A phenylalanine on one of the target's helices lies amid a patch of nonpolar side chains bordered by polar and charged ones. The target is a DUF4911 domain-containing protein from Desulfatibacillum, possibly just one domain of it, and the binder is an antibody Fv.

Target: MECNLHKYRVDPREIHFIRFIMEACDHVAVVSTIDVKSGLISLSVPPDREEEAEEIMNSLGRSMFLDKLEDREQTP

Starting design: VH: EVQLQQSGPELVKPGASVKISCKASGYTSTSYFTNWVKQSHGKSLEWIGNIFPELGFSSYNQKFKGKATLTVDKSSTTAYMELRSLTSEDSAVYYCTRLESPHMALFYWGQGTTLTVSS VL: DIVMTQSHKFMSTSVGDRVSITCKASQDVSDYFAWYQQKPGQSPKLLIYSASTRQTGVPDRFTGSGSGTDFTFTISSVQAEDLAVYYCQQLEELPFTFGGGTKLEIK

That phenylalanine is Phe17. Target residues have no prefix, while H: and L: mark the binder's heavy and light chains, each numbered sequentially. All structures and outcomes here are computed from models of the interface, not measured. Each mutant is built from and compared with the reference, the best design so far.

## Mutant 1

How does predicted affinity change with H:Ser29 to Ile and H:Tyr32 to Phe?

Result: Predicted affinity falls sharply. In the reference, these CDR-H1 residues only graze Ser63 and Phe17, respectively. The mutant has no reliable pose, and such light contacts do not explain the loss.

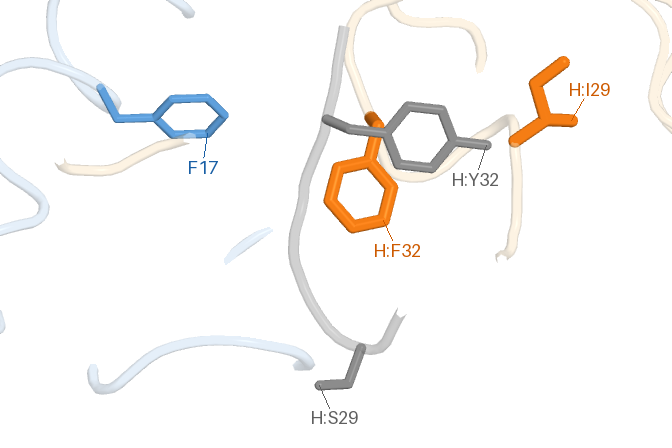
H:Ser29 to Ile and H:Tyr32 to Phe, overlaid on the reference pose near Phe17, with old side chains gray, new ones orange and target residues blue. Only one of the repeated predictions is pictured each time, with dashes for its possible hydrogen bonds; the text follows the consensus of the predictions, so the two can differ.

## Mutant 2

Is H:Ser58 to Thr favourable for binding?

Result: It is predicted to be neutral. Either residue only brushes Ala24 from CDR-H2, so the added methyl group probably has little to act on.

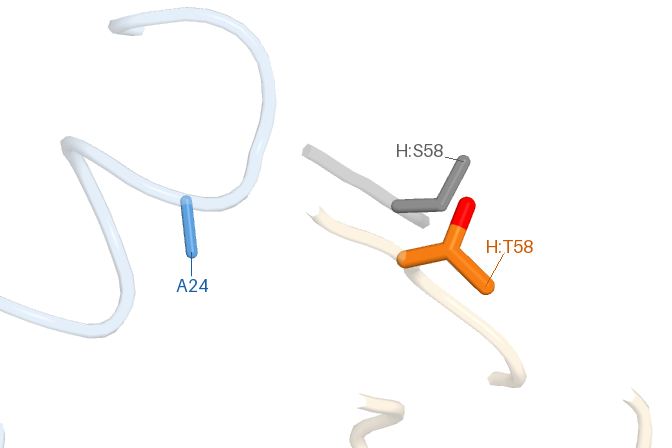
H:Ser58 to Thr, beside Ala24.

## Mutant 3

Do H:Ser31 to Gly and L:Tyr32 to Leu make a better binder?

Result: No, a far poorer one is predicted. In the reference, H:Ser31 packs against Phe17 and hydrogen-bonds to Ser63, while L:Tyr32 rests against His16. The mutant cannot be placed confidently, and either edit could be responsible.

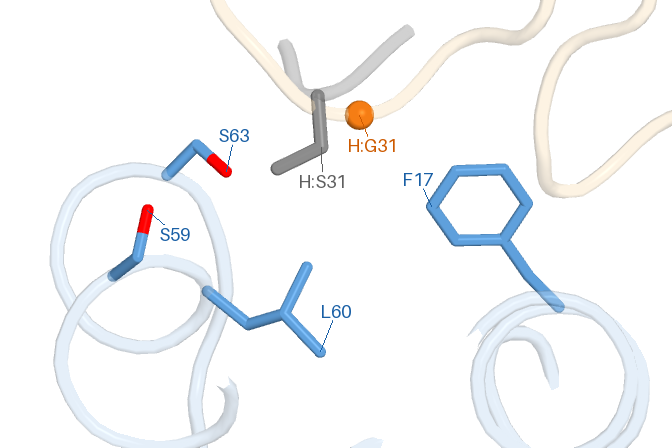
H:Ser31 to Gly, with Phe17, Ser59, Leu60 and Ser63.

## Mutant 4

Could H:Phe33 to Leu and L:Glu92 to Trp tighten the hold on the target?

Result: No, the predicted hold stays similar. The smaller leucine in CDR-H1 keeps Phe20 and Ile21 but loses Ala24. In CDR-L3, tryptophan retains the backbone hydrogen bond to His16, adds one to Arg19 and packs against His16. Gains and losses may cancel.

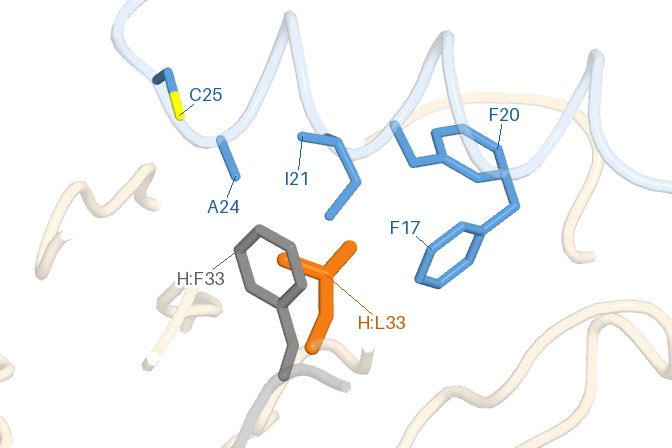
H:Phe33 to Leu, with Phe20, Ile21 and Ala24.

## Mutant 5

Does L:Leu91 to Glu disrupt association?

Result: Yes, association is predicted to suffer. This CDR-L3 leucine hydrogen-bonds to His16 through its backbone, and the mutant yields no dependable pose. Glutamate has the same backbone, so the cost may come from placing a charge near nonpolar Phe20.

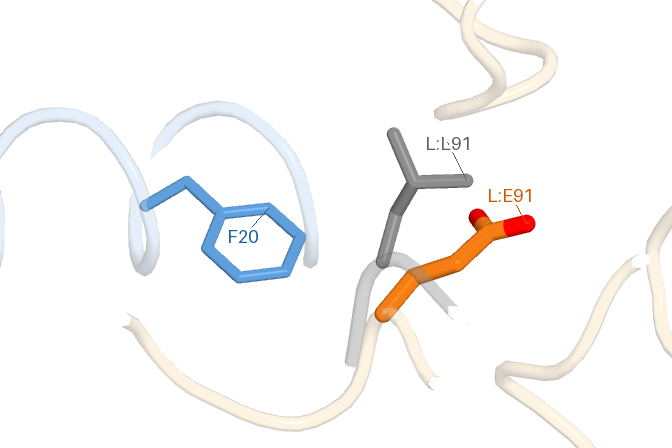
L:Leu91 to Glu, near Phe20.

## Mutant 6

What happens to predicted affinity with H:Leu55 to Phe and L:Phe96 to Ser?

Result: Predicted affinity rises, and this mutant becomes the reference. In CDR-H2, the new ring keeps leucine's contacts with Glu55 and Ile56 and extends to Ser59, while H:Phe52 gains Ile21. The serine in CDR-L3 gives up the old contact with Phe20. Broader CDR-H2 packing may explain the gain, but neither edit is tested alone.

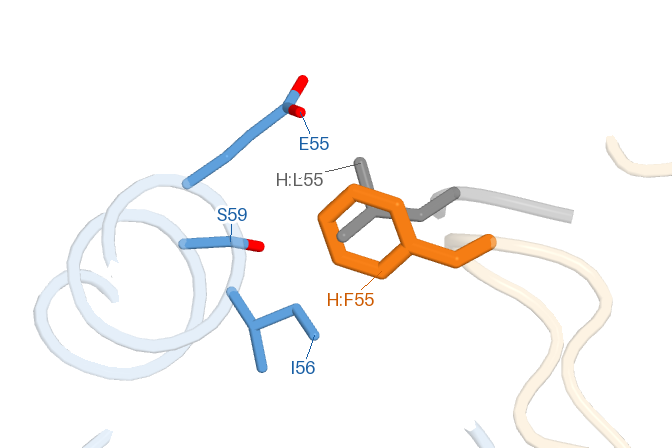
H:Leu55 to Phe, with Glu55, Ile56 and Ser59.

## Mutant 7

Are H:Leu99 to Met and L:Tyr32 to Ser favourable changes?

Result: No, the pair is predicted to be highly unfavourable. Methionine in CDR-H3 keeps Phe17 and adds Phe20. However, serine in CDR-L1 hardly reaches His16, and L:Glu92 loses its backbone hydrogen bond to that histidine. Together with mutant 3, this suggests that the tyrosine ring matters, though both mutants carry a second edit.

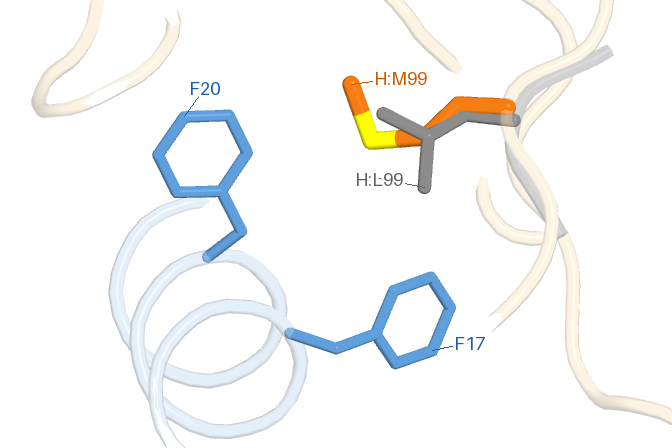
H:Leu99 to Met, with Phe17 and Phe20.

## Mutant 8

With H:Phe52 to Tyr and H:Ser101 to Arg, is the mutant a better binder than the reference?

Result: No, they are predicted to be on par. The tyrosine keeps Ile21 and adds Phe17. In CDR-H3, where serine packs only against Phe17, arginine also forms a salt bridge with Glu14, hydrogen-bonds to Ser63 and touches Met64. H:Pro102 loses Glu14, and the new contacts bring no net gain.

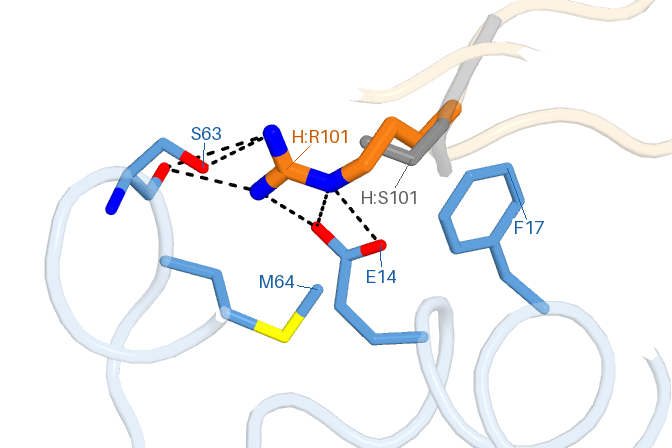
H:Ser101 to Arg, with Glu14, Phe17, Ser63 and Met64.

## Mutant 9

Could H:Ser101 to Arg alone give a tighter hold?

Result: No, the predicted hold is looser. Arginine again reaches Glu14, Ser63 and Met64, but H:Ser31 and H:Phe33 both lose Phe17. The long side chain may disturb its neighbours' packing, a cost that the tyrosine in mutant 8 perhaps offsets.

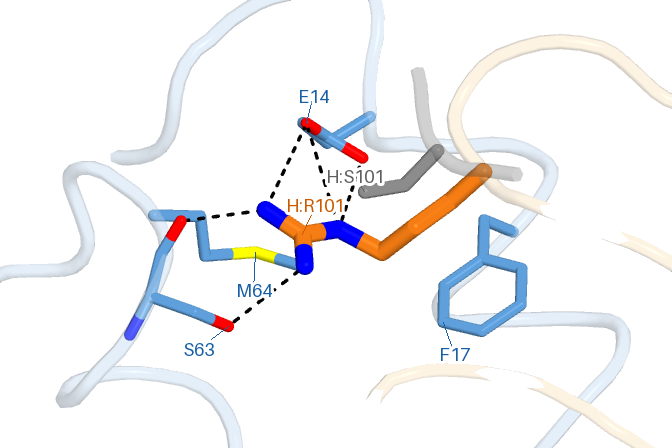
H:Ser101 to Arg alone, with Glu14, Phe17, Ser63 and Met64.

## Mutant 10

Does H:Phe33 to Trp disrupt association?

Result: Yes, weaker association is predicted. The reference phenylalanine spans Phe17, Phe20 and Ile21, whereas tryptophan trades Phe17 for Ala24. Since the smaller leucine is tolerated in mutant 4, albeit with another edit, excess bulk is a plausible cause.

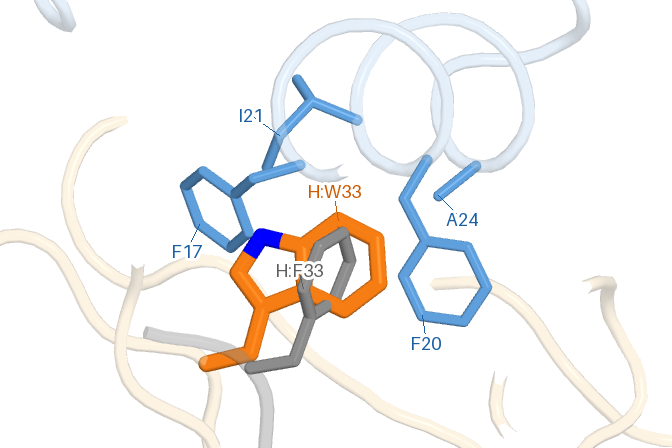
H:Phe33 to Trp, with Phe17, Phe20, Ile21 and Ala24.

## Mutant 11

How does predicted affinity respond to H:Phe57 to Gly?

Result: Predicted affinity rises, making this the new reference. The old ring lies against Ala24, Cys25 and Ile56, whereas glycine only skims Ala24. H:Glu54 also loses a salt bridge with Arg62, but H:Phe52 gains Phe17. Removing the ring may let CDR-H2 settle more comfortably, although the contacts alone do not account for the improvement.

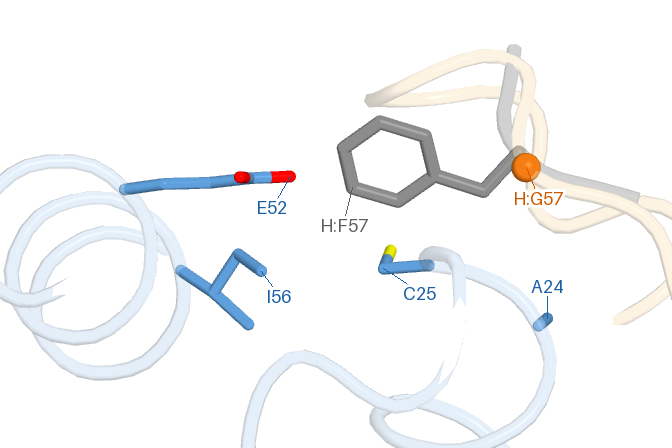
H:Phe57 to Gly, with Ala24, Cys25 and Ile56.

## Mutant 12

Are H:Ser31 to Leu and H:Ser58 to Thr favourable for binding?

Result: Yes, they are predicted to be favourable, and both carry forward into the reference. Leucine keeps Phe17 and replaces the hydrogen bond to Ser63 with packing. Threonine retains serine's backbone-to-backbone hydrogen bond with Ala24, and H:Phe55 gains Ile21 and Cys25. Threonine is neutral in mutant 2, so leucine's larger nonpolar surface is the likelier cause, though it is never tested alone.

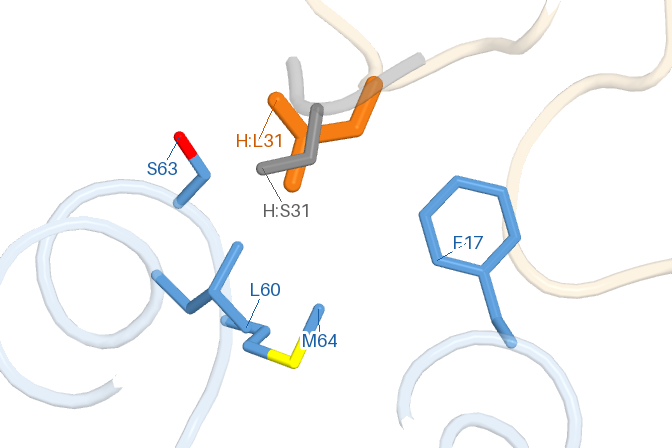
H:Ser31 to Leu, with Phe17, Leu60, Ser63 and Met64.

## Mutant 13

Do H:Thr58 to Ala and H:Met104 to Pro produce a better binder?

Result: No, a poorer one is predicted. Alanine preserves the backbone bond to Ala24. In CDR-H3, methionine lies across His16, Phe17 and Phe20, while proline reaches only His16. The lost packing against both phenylalanines is the more likely cause.

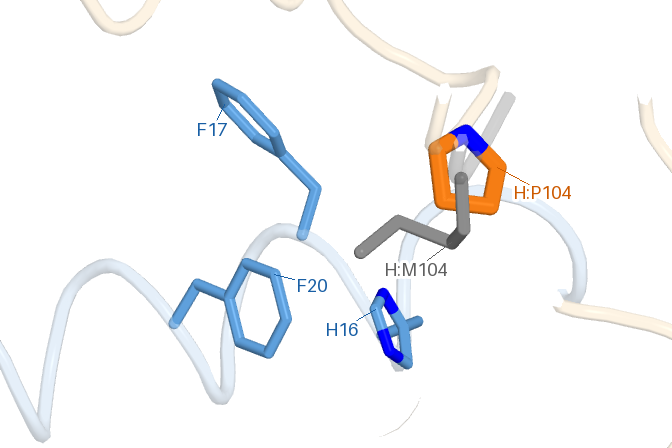
H:Met104 to Pro, with His16, Phe17 and Phe20.

## Mutant 14

Could H:Ser101 to Arg and H:Pro102 to Tyr tighten the hold?

Result: No, the modelled hold stays similar. Arginine turns serine's hydrogen bond with Glu14 into a salt bridge and bonds to the backbone of Ser63. Tyrosine packs against Arg13 and Glu14, as proline does. H:Met104 loses Phe17, which may offset the polar gains.

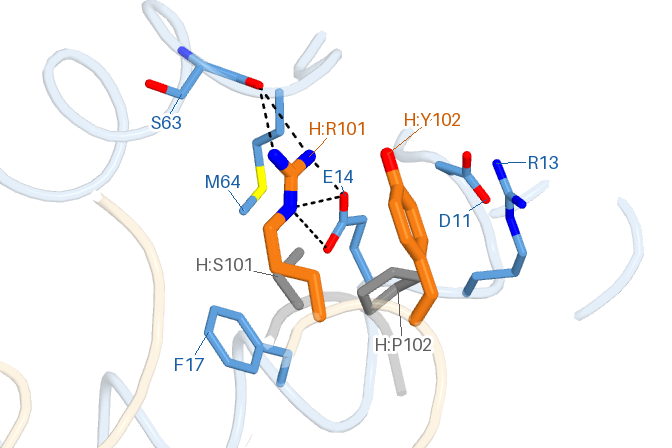
H:Ser101 to Arg and H:Pro102 to Tyr, with Arg13, Glu14, Phe17 and Ser63.

## Mutant 15

Does H:Met104 to Pro alone disrupt association?

Result: Yes, severe disruption is predicted. Proline loses Phe17 and Phe20 and scarcely meets His16. It probably lacks methionine's reach and may also constrain the loop. The contacts leave it unclear why the loss is milder in mutant 13.

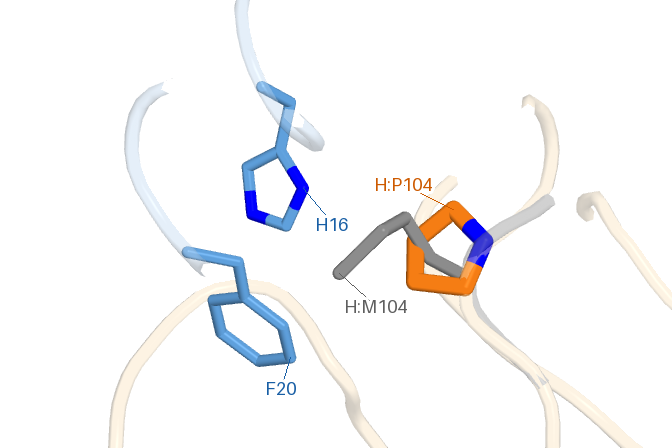
H:Met104 to Pro, with the reference overlaid on the new pose near His16 and Phe20.

## Mutant 16

What change in predicted affinity follows H:Pro102 to Tyr and H:Met104 to Pro?

Result: Predicted affinity falls steeply. Tyrosine keeps Arg13 and Glu14, but proline again misses both phenylalanines. L:Glu92 also loses its backbone bond to His16 and its salt bridge with Arg19. The tyrosine does not appear to make up for the missing methionine.

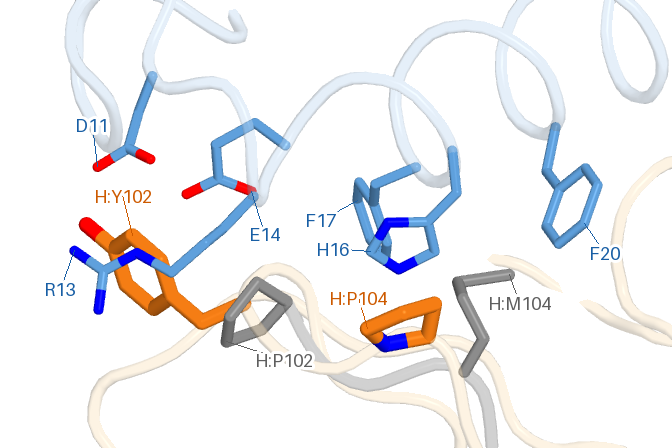
H:Pro102 to Tyr and H:Met104 to Pro, with Arg13, Glu14, His16, Phe17 and Phe20.

## What the target wants

The best design is mutant 12, which carries H:Ser31 to Leu, H:Leu55 to Phe, H:Phe57 to Gly, H:Ser58 to Thr and L:Phe96 to Ser. It is predicted to bind far better than the starting design, with moderate confidence in the modelled interface.

Final design: VH: EVQLQQSGPELVKPGASVKISCKASGYTSTLYFTNWVKQSHGKSLEWIGNIFPEFGGTSYNQKFKGKATLTVDKSSTTAYMELRSLTSEDSAVYYCTRLESPHMALFYWGQGTTLTVSS VL: DIVMTQSHKFMSTSVGDRVSITCKASQDVSDYFAWYQQKPGQSPKLLIYSASTRQTGVPDRFTGSGSGTDFTFTISSVQAEDLAVYYCQQLEELPSTFGGGTKLEIK

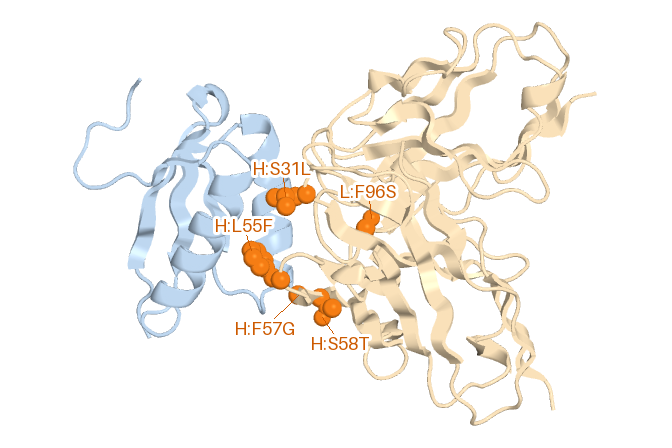
The whole final complex, with the target pale blue, the binder pale orange and side chains that differ from the start as orange spheres.

The predictions favour nonpolar side chains fitted around Phe17, Phe20 and Ile21. H:Leu31, H:Phe33, H:Phe52, H:Leu99 and H:Met104 converge on Phe17, and L:Leu94 adds cover on Phe20. The long, flexible H:Met104 has the clearest support. In CDR-H2, the favoured combination is a ring at H:55, spanning Ile21, Cys25, Ile56 and Ser59, with glycine at H:57. H:Thr58 binds Ala24 through its backbone, so its side chain seems to matter little.

At the polar edge, the predictions favour keeping L:Tyr32 against His16, the backbone bonds from L:Leu91 and L:Glu92 to that histidine, and the small H:Ser101 beside Glu14. They argue against proline at H:104, tryptophan at H:33, glutamate at L:91 and, less certainly, shrinking L:Tyr32 or editing H:Ser29 and H:Tyr32 together. Arginine at H:101 forms a salt bridge in every mutant that carries it, yet never improves predicted binding.